Engineer: The target is DNA polymerase V from Vibrio, possibly just one domain of it: MKLIPLKPHAGIVGFESYADEHKMLDLSLDDFVERPSSSFLAIINGNSMEGVGLFDGDPVLVDRSLDAKTGDIVVAVLNGELTVKIIDIENRLLISASPQYRPVVIDELDEFTVEGVCSFSLRMFRPSHLLAR

The starting binder is a nanobody of 118 residues: QLQLVESGGGLVQAGGSLRLSCTASGSAIEMGWFRQGPGKEREFVASIVLSIGVTYYADSVKGRFTISRDNAKNTLYLQMNSLKSEDTAVYYCAAYTRAGGSKEDNHWGKGTRVTVSS

Folding the sequences together gives this model.
């Protein structure tokens, strides 16, 4: 797979040969998965994370081997409920990327587990049978 | 106990700009702005989670208003650009000192009036 920089301007010049000039980068999508044995795909459900570009139905790569840091997007279980939020570890907050949702405090008596840190997501502009399960 | 003092309101021509300020007497988890137009209910404008700077905007103000904060001064700002007559309202500063609480846990300022003339 080649990396082809697309110009953000609607310029007329030189685009027709751009792909032929960038054949030296040989990447696979699997190259972006640093630790496959500790990683899994999760499917985003709902609209609470739209402000960081995560939409309902998007797959997100979750890495269980990463230690969560403040500002990370995490998959977590809070009192048996699976959620995707921005974590603030120092203040014990789970933060949505939507004005509809206020920060949630992780109380000392809560059952809380970070399942993993989200590293990237995919947006499918055409339906894929690979995500139908 | 938490006191919020707004300033920066006034009369401005449509298309103009204003900057609102709100100084807090103590710390909060999240601060924001609400507004109440004549004969209307109070509506959300913008907010910011003070620790990490995550911001939220009502659709009606996205791209025109910018919320920011100066944590060292306990001060919240709202930069309002491209003002429209629909933006005429009393603007209230709000602060949440306990995340996950109800709206009754909000602390409110007395408000600052913004009037946008054509």
């Amino acid at each position: 797979m080649k990396l082809i920089p697309l110009k953000p301007h609607a310029g007329i010049v030189g685009f027709e040969s751009y792909a032929d000039e960038h054949k030296m980068l040989d990447l696979s999508l699997d190259d972006f998965v640093e630790r496959p044995s500790s990683s899994f795909l999760a499917i985003i459900n709902g609209n609470s994370m739209e402000g960081v570009g995560l939409f309902d139905g998007d797959p997100v790569l979750v890495d269980r081997s990463l230690d969560a840091k403040t500002g990370d997007i995490v998959v977590a279980v809070l009192n048996g409920e699976l959620t995707v939020k921005i974590i603030d570890i120092e203040n014990r907050l789970l933060i949505s990327a939507s004005p509809q949702y206020r920060p949630v405090v992780i109380d000392e008596l809560d059952e809380f587990t970070v399942e993993g840190v989200c590293s990237f997501s995919l947006r499918m502009f055409r339906p894929s049978h690979l995500l139908a399960r | 106990q938490l006191q919020l003092v707004e300033s920066g309101g006034g009369l401005v021509q449509a298309g103009g700009s204003l900057r609102l300020s709100c100084t807090a007497s103590g710390s909060a988890i999240e601060m924001g702005w609400f507004r109440q137009g004549p004969g209307k209910e109070r509506e959300f404008v913008a907010s910011i989670v003070l620790s990490i700077g995550v911001t939220y905007y009502a659709d009606s103000v996205k791209g025109r208003f910018t919320i920011s904060r100066d944590n060292a001064k306990n001060t919240l700002y709202l930069q309002m650009n491209s003002l429209k007559s629909e933006d005429t309202a009393v603007y209230y500063c709000a602060a949440y000192t306990r995340a996950g609480g109800s709206k009754e846990d909000n602390h409110w300022g007395k408000g600052t009036r913004v009037t946008v003339s054509s």

How does it sit, numbering each chain sequentially rather than by an antibody scheme?

Analyst: Every structure and outcome here is a computed prediction, not a measurement. On the target's strands, binder Ile29 rests against Leu93, binder Val49 and Ile52 meet Ile95, and binder Ser51 hydrogen-bonds to Asp88. Along the adjoining target loop, binder Tyr56 lies over Ser96 through Pro99 and hydrogen-bonds to the Ser96 backbone, while binder Phe44 touches Pro99. Target Arg102 forms a salt bridge with binder Glu30 and packs against binder Tyr96.

Engineer: Call that the working design. I'd guess p.Glu30Tyr + p.Tyr96Gln + p.Ala99Ile impairs recognition. True?

Analyst: True, predicted recognition is severely impaired. The mutant cannot be placed reliably, so its contacts are unknown. It changes both partners of target Arg102, a plausible cause, but three simultaneous replacements leave the blame unassigned.

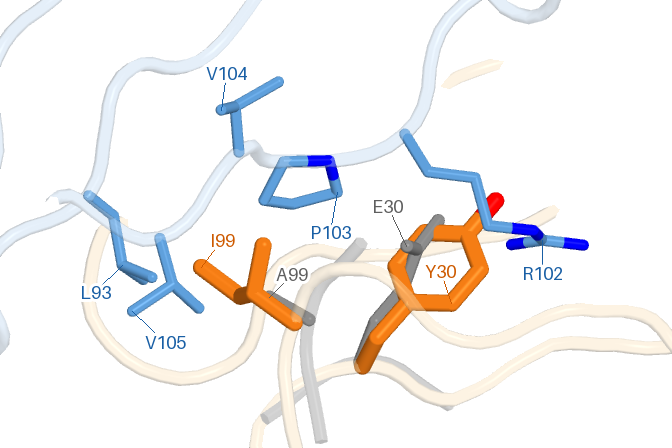
Binder p.Ala99Ile and p.Glu30Tyr are overlaid on the earlier pose near target Leu93, Arg102 and Pro103, with old side chains gray, new ones orange and target residues blue. The close-ups each come from a single predicted structure, whose polar contacts are dashed; the description keeps to bonds found in a majority of the models.

Engineer: Is p.Tyr96Phe tighter or looser than the working design?

Analyst: Looser, by prediction. Phenylalanine keeps the ring that lies against target Arg102, yet the binding position becomes uncertain. The hydroxyl seems to matter, though the starting contacts don't show why.

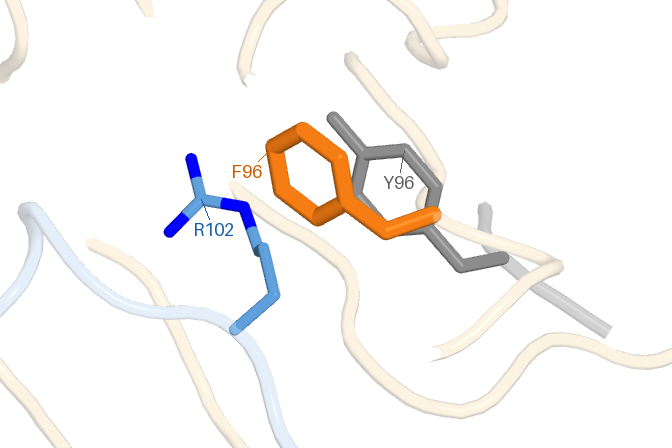
Binder p.Tyr96Phe is shown beside target Arg102.

Engineer: Could p.Ile29Tyr + p.Ser51Asp + p.Tyr56Phe weaken the interaction?

Analyst: Yes, it is expected to weaken it greatly, and no dependable arrangement emerges. Tyrosine may crowd target Leu93, aspartate may repel target Asp88, and phenylalanine lacks a hydroxyl to offer the target's Ser96 backbone. Any of these could contribute.

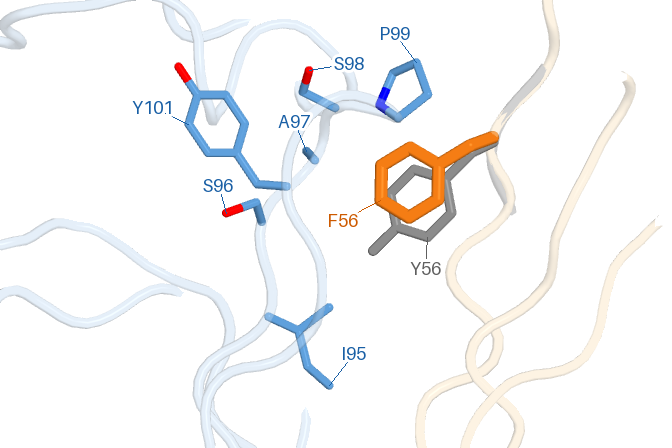
Binder p.Tyr56Phe is overlaid on the earlier pose along target Ser96 through Pro99.

Engineer: How does p.Glu30Lys stack up against the working design?

Analyst: Far behind in predicted binding, with no settled placement. A negative partner for target Arg102 becomes positive, presumably turning attraction into repulsion.

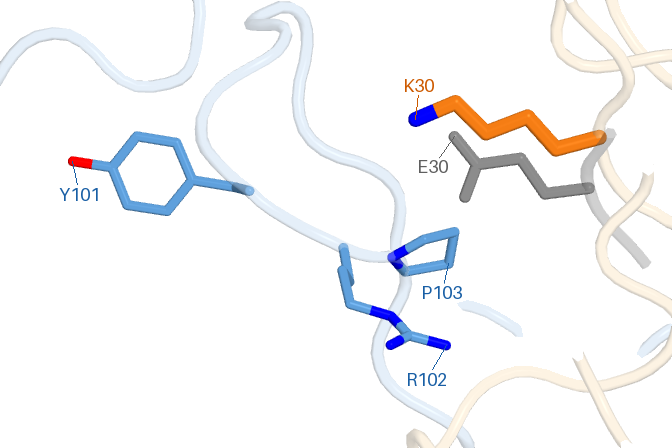
Binder p.Glu30Lys is shown with target Tyr101, Arg102 and Pro103.

Engineer: Does p.Ala99Ile alone help or hurt?

Analyst: Neither; modelled binding is about the same. Neither side chain keeps a consistent contact with the target, which suggests the first mutant's trouble lies in its other replacements. The working design keeps alanine.

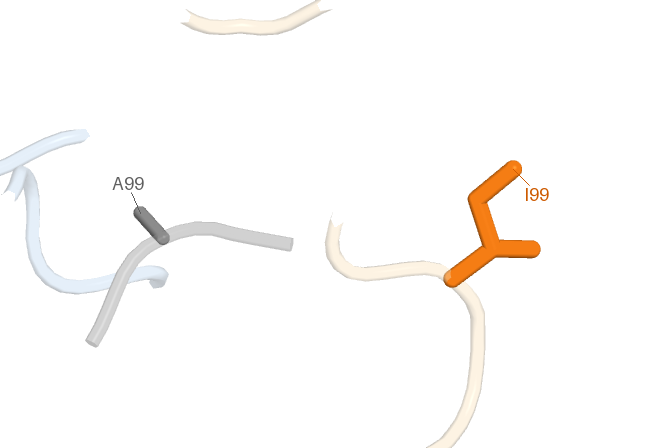
Binder p.Ala99Ile is shown with the old binder overlaid on the new pose and no target residue close enough to draw.

Engineer: So if I introduce p.Glu30Met, does binding go down?

Analyst: Yes, predicted binding drops sharply, and the docking is unresolved. Methionine has similar reach but cannot form the salt bridge to target Arg102. Simply losing the negative charge appears costly, even without reversing it.

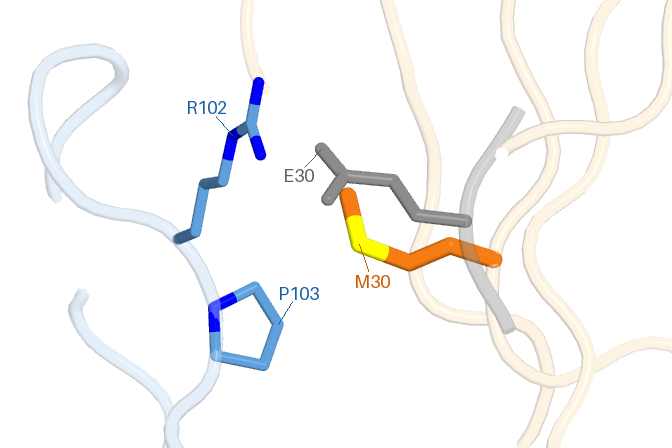
Binder p.Glu30Met is shown beside target Arg102 and Pro103.

Engineer: Suppose I say p.Ala99Phe would impair recognition. True?

Analyst: True, computed recognition declines, with no trustworthy view of the complex. Alanine has no lasting contact to lose and isoleucine is tolerated, so perhaps the larger, rigid ring doesn't fit.

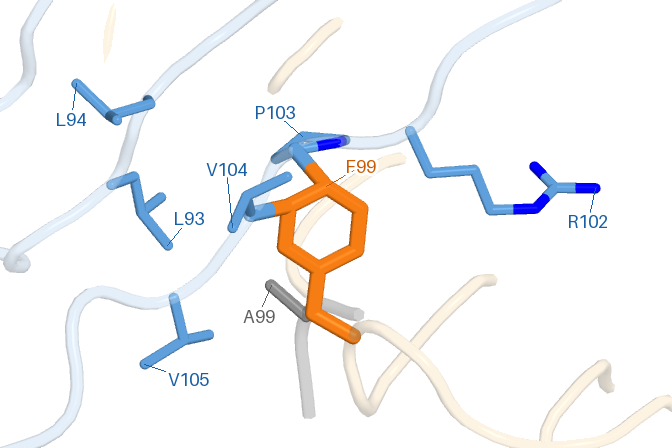
Binder p.Ala99Phe is shown near target Leu93 and Arg102 through Val105.

Engineer: Does p.Ile29Thr make a tighter or a looser binder?

Analyst: Much looser, the prediction says, and its orientation is unclear. Isoleucine gives target Leu93 a hydrophobic partner; the smaller, polar threonine probably covers that leucine poorly.

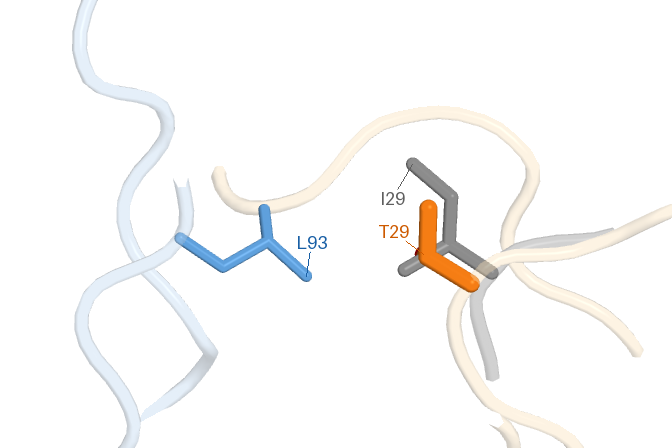
Binder p.Ile29Thr is shown beside target Leu93.

Engineer: Could p.Ile52Val weaken the interaction?

Analyst: Yes, it is predicted to. Valine is still hydrophobic but one carbon smaller, and may fall short of target Ile95. That remains an inference, since the mutant has no reliable placement.

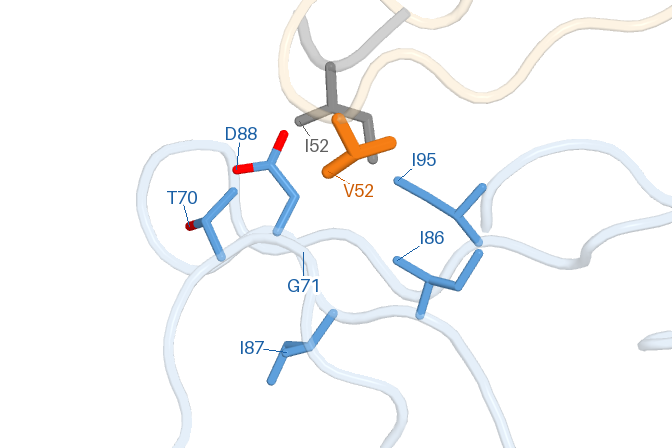
Binder p.Ile52Val is shown near target Ile86, Asp88 and Ile95.

Engineer: Where does p.Tyr96Asp stand against the working design?

Analyst: Far behind in computed binding, without a well-defined complex. An acid might seem a natural partner for target Arg102, but aspartate is short and lacks a broad face for arginine to lie against. Together with the phenylalanine result, this suggests both ring and hydroxyl count.

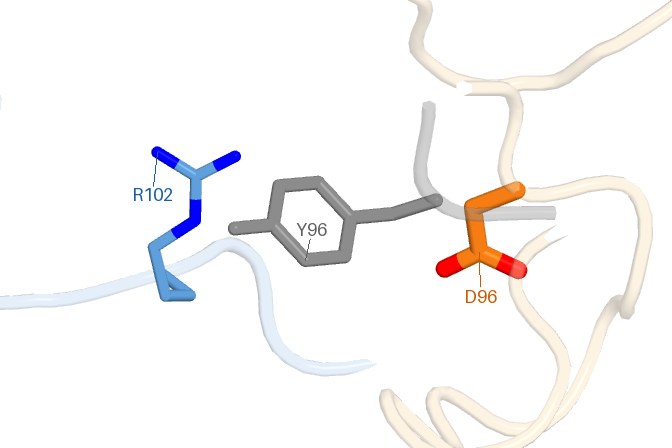
Binder p.Tyr96Asp is shown beside target Arg102.

Engineer: Does p.Val54Tyr help or hurt?

Analyst: It helps predicted binding, and this mutant becomes the working design. Valine only grazes target Ile86, Ile95 and Ser96. Tyrosine packs against target Val52, Ile86 and Ala97 and hydrogen-bonds to the backbone of target Gly51. Binder Ile52 also gains contact with target Asp88. The longer side chain seems to fill unused hydrophobic space while presenting a polar tip to the backbone.

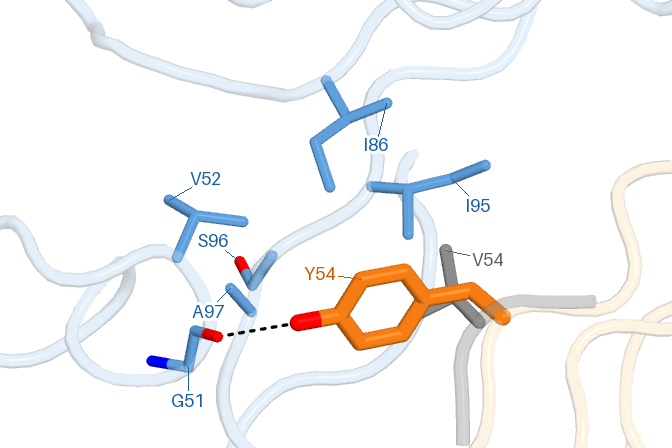
Binder p.Val54Tyr is shown with target Gly51, Val52, Ile86 and Ala97.

Engineer: If I add p.Glu30Met + p.Val49Trp + p.Tyr56Trp, does binding go down?

Analyst: Yes, modelled binding falls steeply, leaving no credible arrangement. The methionine, already harmful alone, removes the bridge to target Arg102. The tryptophans might crowd target Ile95 and the loop after it, but their own effects can't be separated.

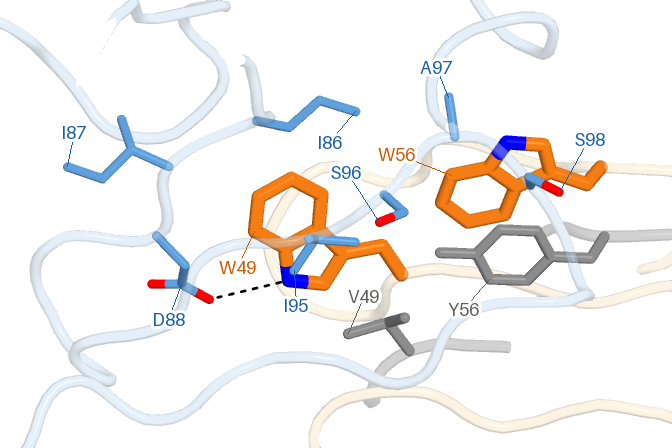
Binder p.Tyr56Trp and p.Val49Trp are shown near target Ile86 and Ile95 through Ser98.

Engineer: My guess is that p.Arg98Ala impairs recognition. True?

Analyst: Not true; predicted recognition improves, and the working design takes the alanine. Arginine hydrogen-bonds to the backbone of target Asn91 and rests on target Val105, whereas alanine merely brushes Val105. The contacts don't explain the gain. Possibly the long, charged side chain costs more to accommodate than it returns.

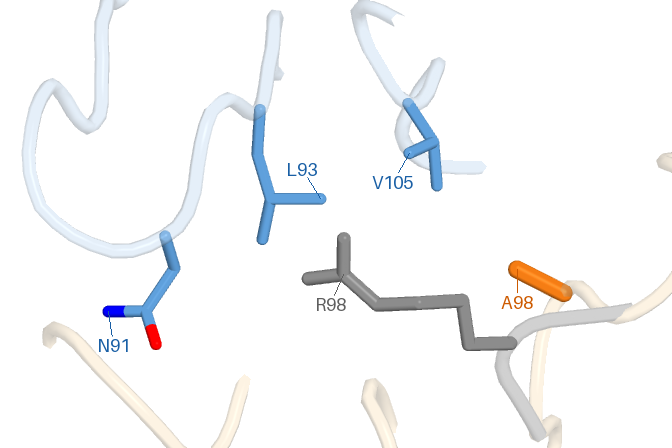
Binder p.Arg98Ala is shown with target Asn91, Leu93 and Val105.

Engineer: From there, is p.Ala98Gly tighter or looser?

Analyst: Tighter, as modelled, so glycine is carried forward. Both residues only skim target Val105. Glycine's backbone freedom might let the binder loop settle better, though no new contact shows this.

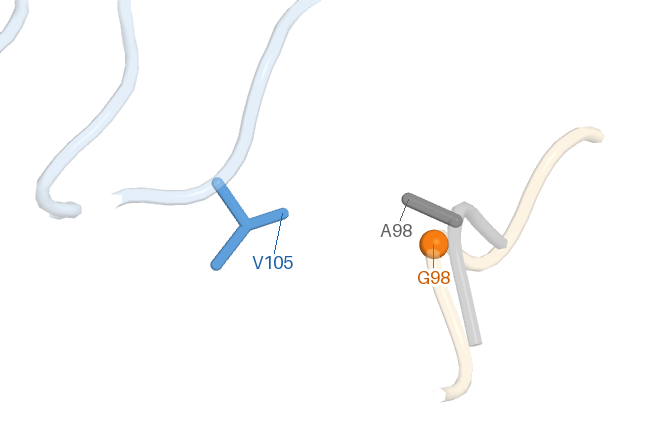
Binder p.Ala98Gly is shown beside target Val105.

Engineer: Could p.Glu30Tyr weaken this working design's interaction?

Analyst: Yes, a large loss is predicted, so glutamate stays. Tyrosine lies against target Arg102 and Pro103, but the salt bridge is gone. Binder Ile29 loses contact with target Pro103, and binder Ile52 with target Asp88. A new backbone hydrogen bond from binder Glu104 to target Arg102 apparently cannot compensate.

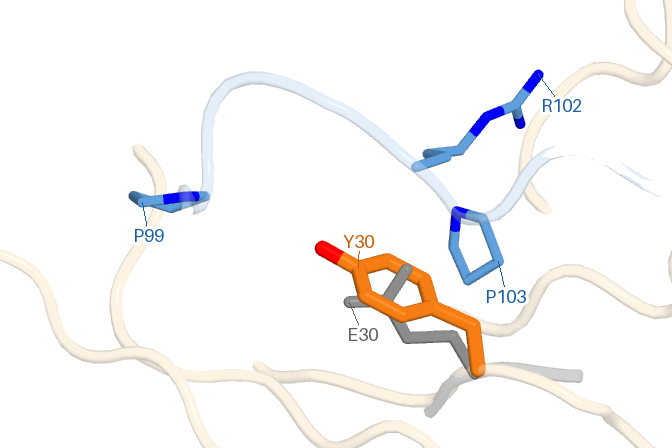
Binder p.Glu30Tyr is shown with target Pro99, Arg102 and Pro103.

Engineer: How does p.Gly98Ala + p.Lys103Thr + p.Asp105Phe stack up?

Analyst: Ahead in predicted binding, making it the working design. Binder Phe105 packs against target Arg102, which the aspartate scarcely reaches. Binder Thr103 grazes that arginine, where lysine has no regular contact, and binder position 98 still just skims target Val105. Binder Glu30 adds packing against Arg102 and binder Val49 against target Pro103, while binder Asn106 loses its hydrogen bond to Arg102. Another aromatic face beside the arginine is a plausible benefit, but no single replacement can take the credit.

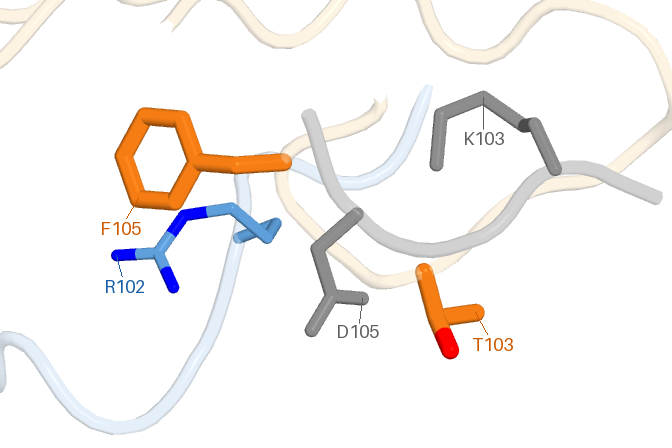
Binder p.Lys103Thr and p.Asp105Phe are shown near target Arg102, with the old binder overlaid on the new pose.

Engineer: Which design ranks highest overall?

Analyst: That one, which differs from the start by p.Val54Tyr + p.Arg98Ala + p.Lys103Thr + p.Asp105Phe. Its predicted binding is far better, and its interface is modelled with confidence. Its sequence is: QLQLVESGGGLVQAGGSLRLSCTASGSAIEMGWFRQGPGKEREFVASIVLSIGYTYYADSVKGRFTISRDNAKNTLYLQMNSLKSEDTAVYYCAAYTAAGGSTEFNHWGKGTRVTVSS

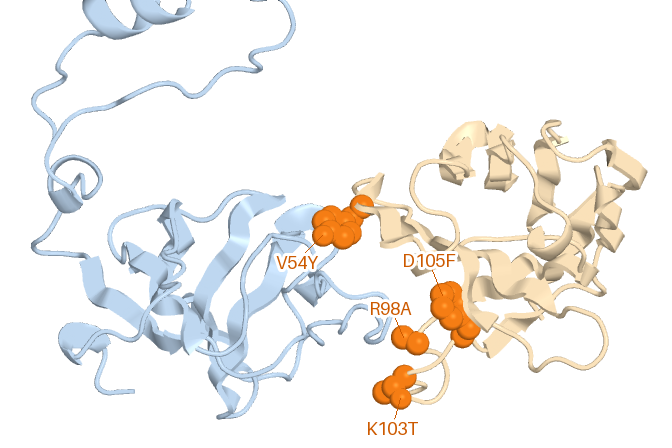
The final complex shows the target in pale blue and the binder in pale orange, with side chains that differ from the start as orange spheres.

Engineer: So what does this target want from a binder?

Analyst: The predictions favor surrounding target Arg102 with a negative charge from binder Glu30 and aromatic packing from Tyr96, possibly helped by Phe105. Over the target's strands, they favor hydrophobic isoleucines at binder positions 29 and 52, and a tyrosine at 54 that reaches target Val52, Ile86 and Ala97. Binder Phe44, Val49, Ser51 and Tyr56 also make contacts in the best design, though none is varied alone. Binder position 98 does better with alanine or glycine than with arginine.

In the binder, they argue against removing or reversing the charge at 30, shrinking 29 or 52, stripping the ring or hydroxyl from 96, and placing phenylalanine at 99.